# A minibinder against a Bacteroidota helix-turn-helix motif

The starting design is a 65-residue minibinder with four helices, lying across a helix-turn-helix motif from Bacteroidota.

Target: MSTVTVQVIKTEADYQEALRRLRQLLNAPQDTPEGDEADVLTLLITAYEDKHVHIEPADPVEVIKLAMDQKDLKQADLAPYMGGRTRVSEVLNRKRGLTKSMIISLSKAFDIPVEALMPKV

Starting design: SSKEKALDFIVYLLEKGDLKGALIIAAAFFGLKSEETLIRFVFNKRPEIPQESRNKFIELVKENQ

Backbone model:
């Protein structure tokens, strides 16, 4: 009978070693011992990160730029959904925030997740 | 679903070599805050990703270390 030993990540050193080990196992097939180890490590790492790692919320302007690149869009293509070309320019230059209407329109038109366009908390 | 759209967007960003952008989206939708957990998550959710792309994505993680 085999057993699995799991250890809570308590320190930055524990965290970095867990990341190092997961990096070795990234492509391990599902439903194998190596794949199971990778998936257990992922759970342990995310629990540590929830308590100790801050990552900035998505910047809506950067998200719009990423979506434009993905879909090969120009500013003119956004204008119908953002109230005109001037408004697009102001948002992309961070001179104006996204309105609720713009968020809804952009999300629907370009399959951008609404949560990625929401103002920072 | 918005989570499925986010995952498709993450794969697109990884294919363009934009690991940082992919991680930003992954943090917002899936709570993932490290490159390694992101890549493992993507491989589990999209097992059809061909080996060439998988190797490319793994190399992105290596290059950022």

Binder helices 1 and 2 face the target around Ile55, Gln70 and Pro113. Helices 3 and 4 cover the target's Leu22, Arg23, Leu26 and Asn27. All structures and binding effects here are computed, and only experiments could confirm them.

Each mutant carries changes to the binder and is compared with the current lead, initially the starting design.

## Around the target's Asp39, Gln70 and Ala116

Problem: In helix 3, Arg40 touches target Leu22, Leu26 and Ala38, hydrogen-bonds to nearby backbone and pairs with Asp39. In helix 4, Gln51 hydrogen-bonds to target Asn27. What do R40N and Q51R do together?

Solution: Predicted affinity is about the same, so the current lead stays. Asn40 hydrogen-bonds to target Asp39 and Thr42, perhaps offsetting the lost bonds, while Arg51 finds no steady partner.

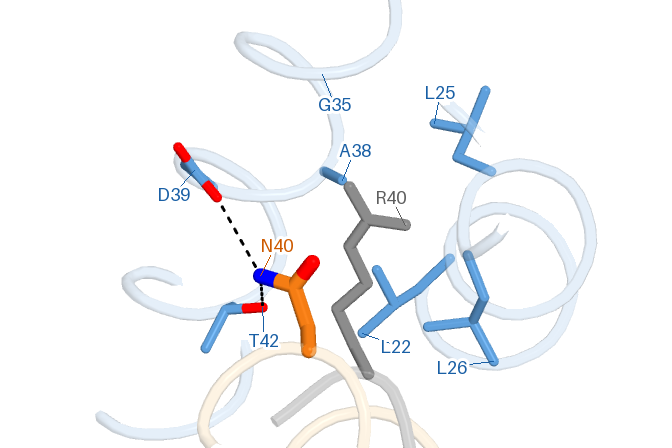
R40N near target Leu22, Asp39 and Thr42, with the old side chain gray, the new one orange and target residues blue. Throughout, dashed lines are the polar contacts of just the one model drawn; the text goes by what most predictions agree on, which may be fewer bonds.

Problem: Tyr12 in helix 1 rests against target Gln70 and hydrogen-bonds to its backbone, while Ala27 in helix 2 touches target Ile55. How does Y12E with A27F fare?

Solution: This mutant is predicted to bind more tightly and becomes the current lead. Glu12 forms a salt bridge with target Lys71, and Phe27 spans target Ile55 and Pro57. Charge pairing and greater nonpolar coverage could both contribute.

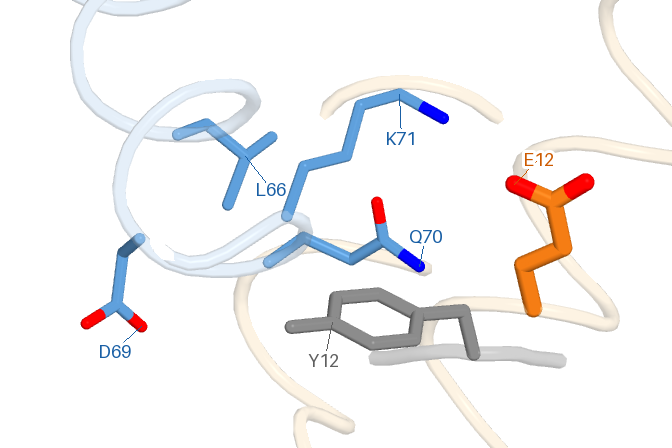
Y12E beside target Gln70 and Lys71.

Problem: Neither Asp8 in helix 1 nor Ala28 in helix 2 has a steady target contact. What follows from D8E and A28K?

Solution: The calculation favors the pair, and both are carried forward. Lys28 reaches target Ala116, whereas Glu8 sits near the like-charged target Asp111. Lysine's reach seems the likelier benefit, though neither change is tested alone.

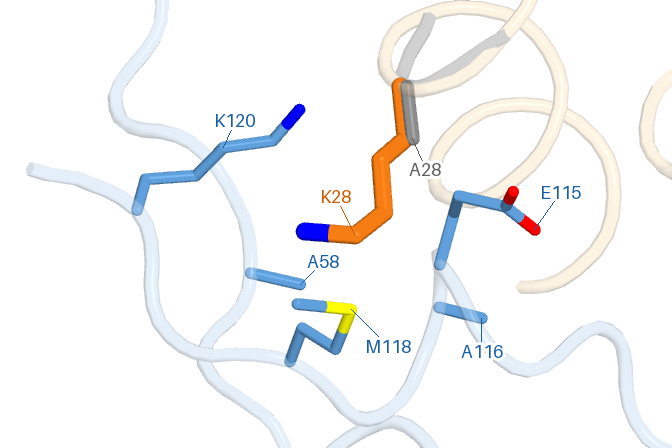
A28K near target Ala58, Ala116 and Met118.

## Around the target's Asn27 and Arg23

Problem: Lys28 touches target Ala116, and Arg54 in helix 4 lies against target Asn27 and hydrogen-bonds to it. What about K28V with R54L?

Solution: Predicted affinity is lower, and the pair is dropped. Val28 only grazes the target, Leu54 has no steady contact, and binder Gln51 loses its bond to Asn27. Shorter nonpolar side chains may lack the necessary reach at either site.

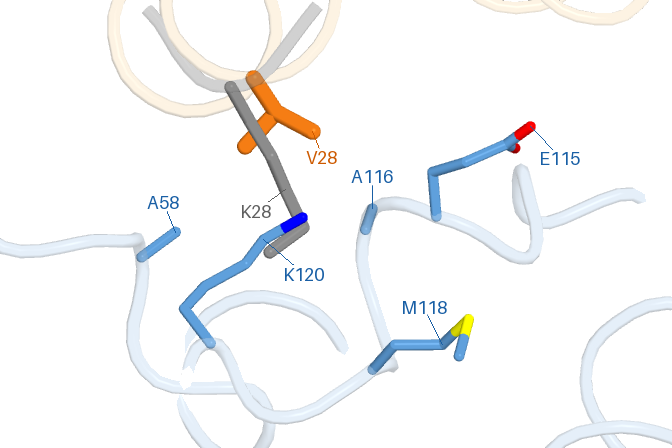
K28V near target Glu115, Ala116 and Lys120.

Problem: Arg54 hydrogen-bonds to target Asn27. What happens with R54K alone?

Solution: The calculation shows no clear preference, so arginine stays. Lys54 merely brushes Asn27, suggesting that this hydrogen bond is dispensable.

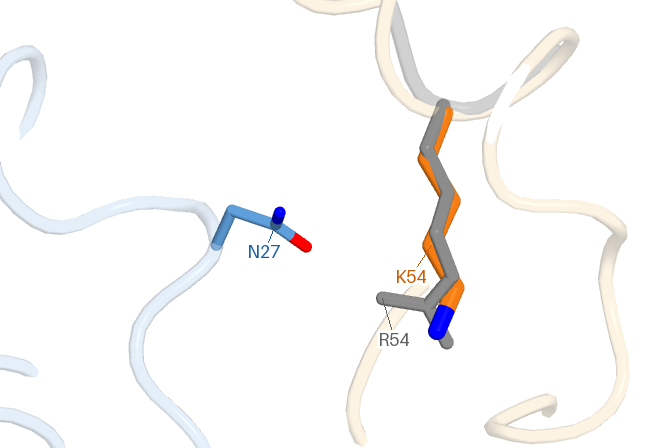
R54K beside target Asn27.

Problem: Glu36 in helix 3 touches target Leu19 and Leu22 and forms a salt bridge with Arg23. How does E36D compare?

Solution: Predicted binding is essentially unchanged, and glutamate remains. Asp36 loses Leu19 but keeps Leu22 and the salt bridge, which may matter more than length.

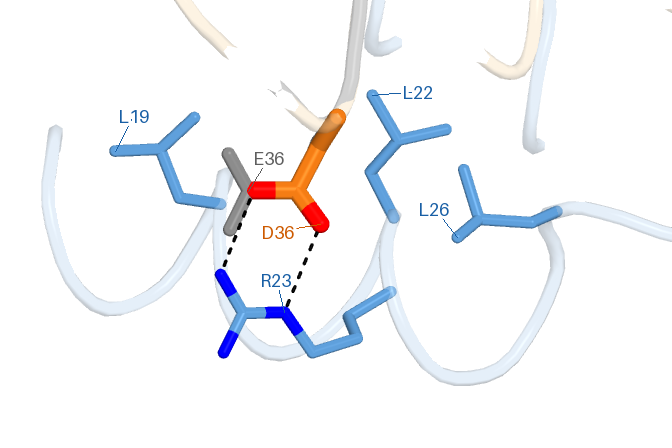
E36D among target Leu19, Leu22 and Arg23.

## Helix 1 and helix 3

Problem: Leu13 in helix 1 leans on target Gln70. What does L13K do?

Solution: Predicted affinity holds level, and leucine stays. Lys13 adds a salt bridge with target Asp69 and a hydrogen bond to the Leu66 backbone. The cost of shedding water from a charged group may cancel these gains.

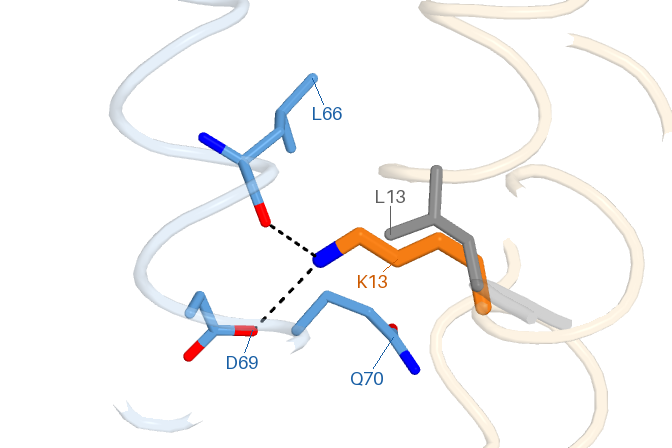
L13K near target Leu66, Asp69 and Gln70.

Problem: Glu12 touches target Gln70 and pairs with Lys71. What is the effect of E12F?

Solution: The mutant is predicted to bind more weakly and is set aside. Phe12 still touches Gln70 but cannot form the salt bridge, and binder Lys16 loses its own with target Asp72. This single change suggests that charge matters here.

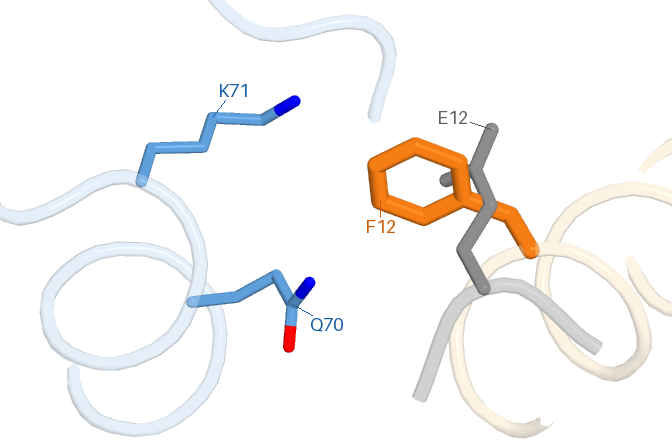
E12F beside target Gln70 and Lys71.

Problem: Thr37 in helix 3 nestles against target Thr42 and Ile45. How does T37F fare?

Solution: It is disfavored by the calculation, so threonine stays. Phe37 keeps Thr42 but loses Ile45, probably because the ring fits poorly against this target helix.

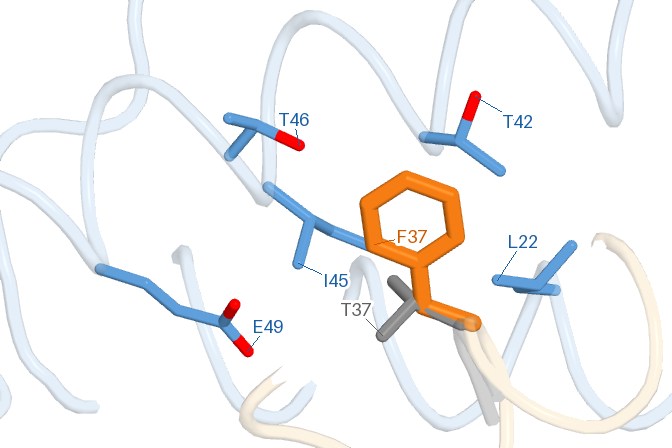
T37F near target Thr42, Ile45 and Thr46.

Problem: Lys45 in helix 3 and Phe57 in helix 4 make no steady target contact. What do K45N and F57Y do?

Solution: Predicted affinity hardly moves, and neither is kept. Both new residues also stay clear of the target, which likely explains the tie.

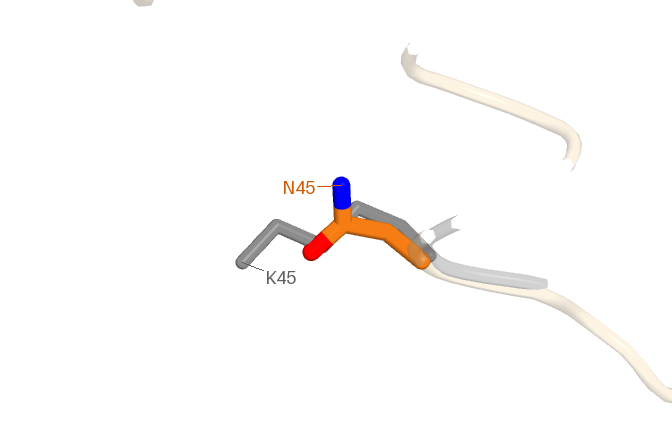
K45N, with no target residue close enough to draw.

Problem: Lys5 in helix 1 pairs with target Asp111 and touches Pro113. How does K5R compare?

Solution: The two are about even in the calculation, and lysine stays. Arg5 preserves both interactions, so either positive side chain appears to serve.

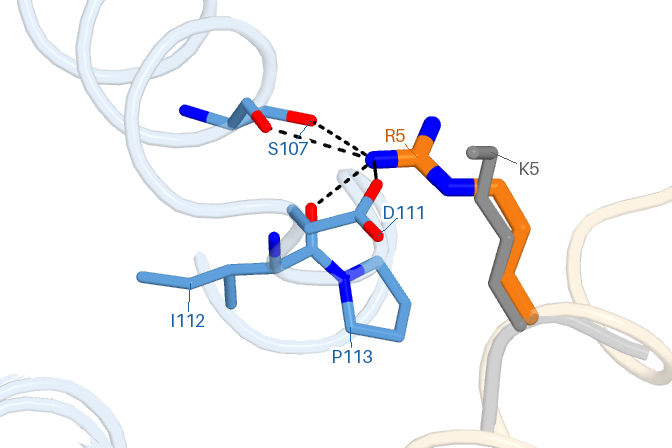
K5R beside target Asp111 and Pro113.

Problem: Ser2 in helix 1 hydrogen-bonds to target Glu115, and Glu12 pairs with target Lys71. What comes of S2N with E12Y?

Solution: Weaker binding is predicted, leaving the current lead in place. Asn2 retains its hydrogen bond, while Tyr12 touches Gln70 without the salt bridge. The resemblance to E12F points toward position 12.

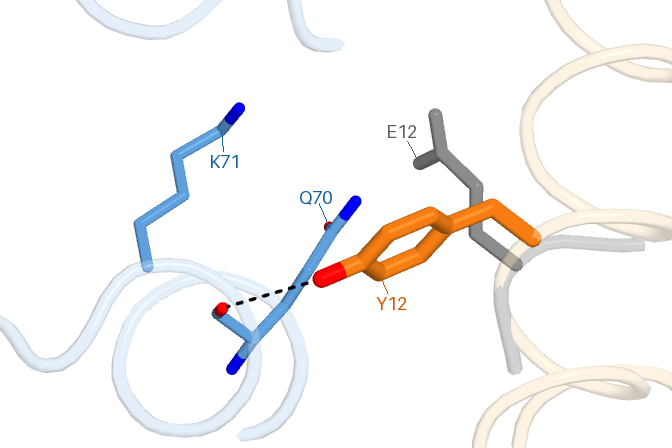
E12Y beside target Gln70 and Lys71.

## Helix 2, helix 4 and their neighbors

Problem: Arg46, in a loop, has no steady target contact, and Arg54 bonds to target Asn27. What about R46K with R54K?

Solution: Predicted affinity is similar, so both arginines stay. Lys46 makes no lasting contact and Lys54 only skims Asn27, consistent with R54K alone.

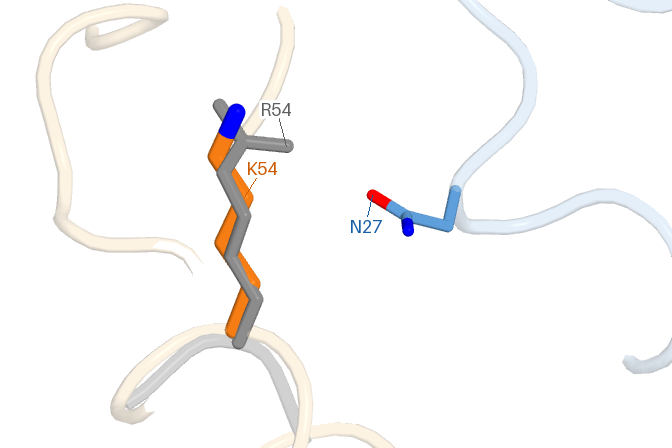
R54K near target Asn27.

Problem: Phe29 in helix 2 lies against target Pro113, Glu115 and Ala116. What does F29A do?

Solution: Predicted affinity is higher, making this the current lead. Ala29 scarcely reaches Glu115, but binder Ala6 and Phe9 now meet target Pro113, and Phe9 also meets Lys71. Removing the ring may let helix 1 settle against the target.

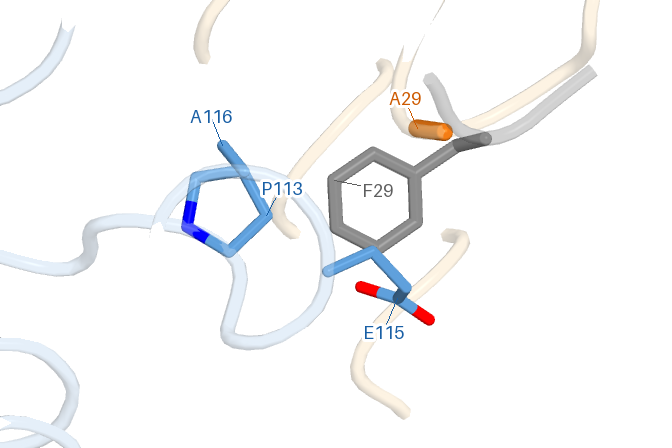
F29A near target Pro113, Glu115 and Ala116.

Problem: Glu36 pairs with target Arg23, and Arg54 bonds to target Asn27. How do E36K and R54F fare together?

Solution: The calculation disfavors this mutant, and it is dropped. Lys36 puts a positive charge beside Arg23 in place of the salt bridge. Phe54 touches target Leu26 and Asn27 without hydrogen bonding. Charge reversal is a plausible cause, but the ring may contribute.

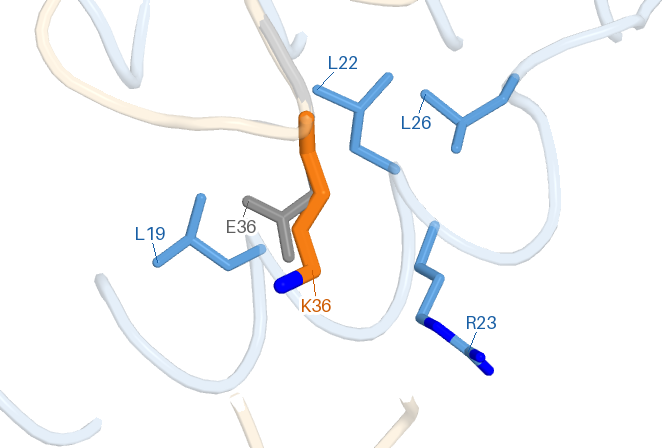
E36K among target Leu19, Leu22 and Arg23.

Problem: Lys28 now hydrogen-bonds to the target backbone at Ala58, Ala116 and Met118, and the binder's terminal Gln65 touches target Arg23. What follows from K28N with Q65M?

Solution: The mutant is predicted to bind more weakly and is not kept. Asn28 loses the Met118 bond, Met65 has no steady contact, and binder Glu12 loses its salt bridge. Any of these losses could be responsible.

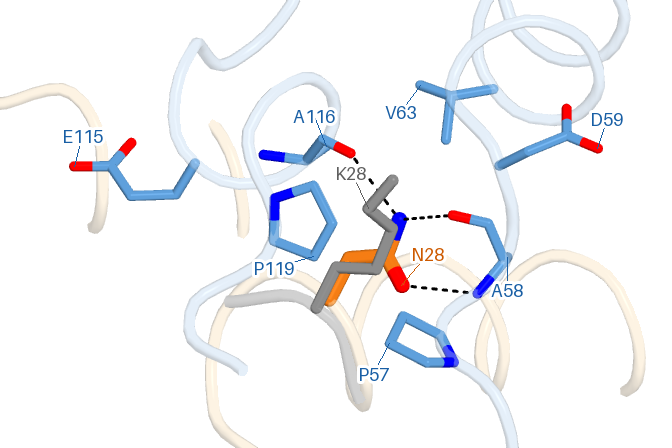
K28N near target Ala58, Ala116 and Pro119.

Problem: Glu12 pairs with target Lys71, and Gly21 in helix 2 just grazes target Leu66. What about E12Q with G21V?

Solution: Predicted affinity is lower, so the current lead stands. Gln12 hardly reaches Lys71. Val21 contacts Leu66, but binder Phe9 and Leu13 lose contacts along that target helix. Lost charge, crowding by valine, or both may be at work.

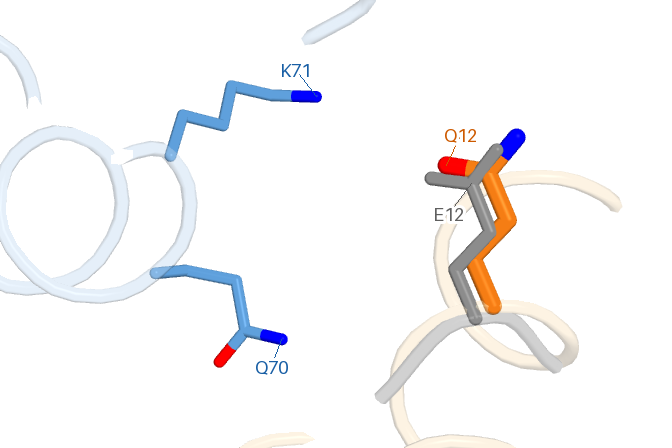
E12Q beside target Gln70 and Lys71.

## What the target wants

The best design carries D8E, Y12E, A27F, A28K and F29A. It is predicted to bind far more tightly than the start, with a confidently modelled interface.

Final design: SSKEKALEFIVELLEKGDLKGALIIAFKAFGLKSEETLIRFVFNKRPEIPQESRNKFIELVKENQ

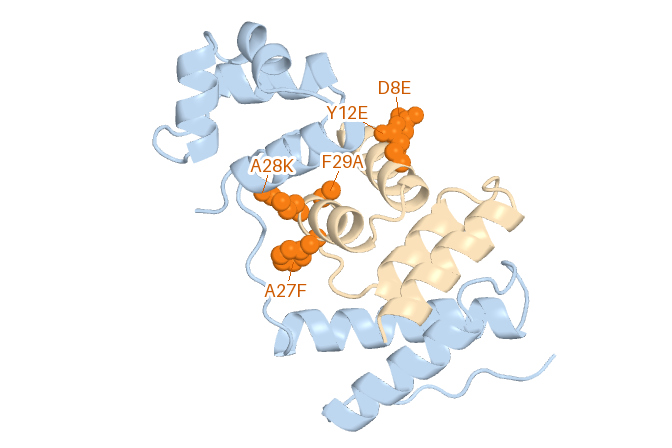
The final complex, with the target pale blue, the binder pale orange and side chains that differ from the start as orange spheres.

The predictions favor an acid at binder position 12, facing target Lys71, and a small residue at 29, leaving Pro113 to helix 1. Phe27 over target Ile55 and Pro57, and Lys28 reaching the target backbone, also belong to favored mutants, though each arrives with another change.

On the other side, the predictions support compact Thr37 and either acid at 36, facing target Arg23. Binder Ile39, Phe43 and Ile58 cover target Leu26 and are never varied. Arg40 bonds extensively nearby, yet asparagine is tolerated alongside Q51R. Lysine and arginine both serve at 5 and 54.

The predictions argue against uncharged residues at 12 and phenylalanine at 29 or 37. Less certainly, since these come from paired changes, they discourage a positive charge at 36, shorter side chains at 28 and nonpolar ones at 54.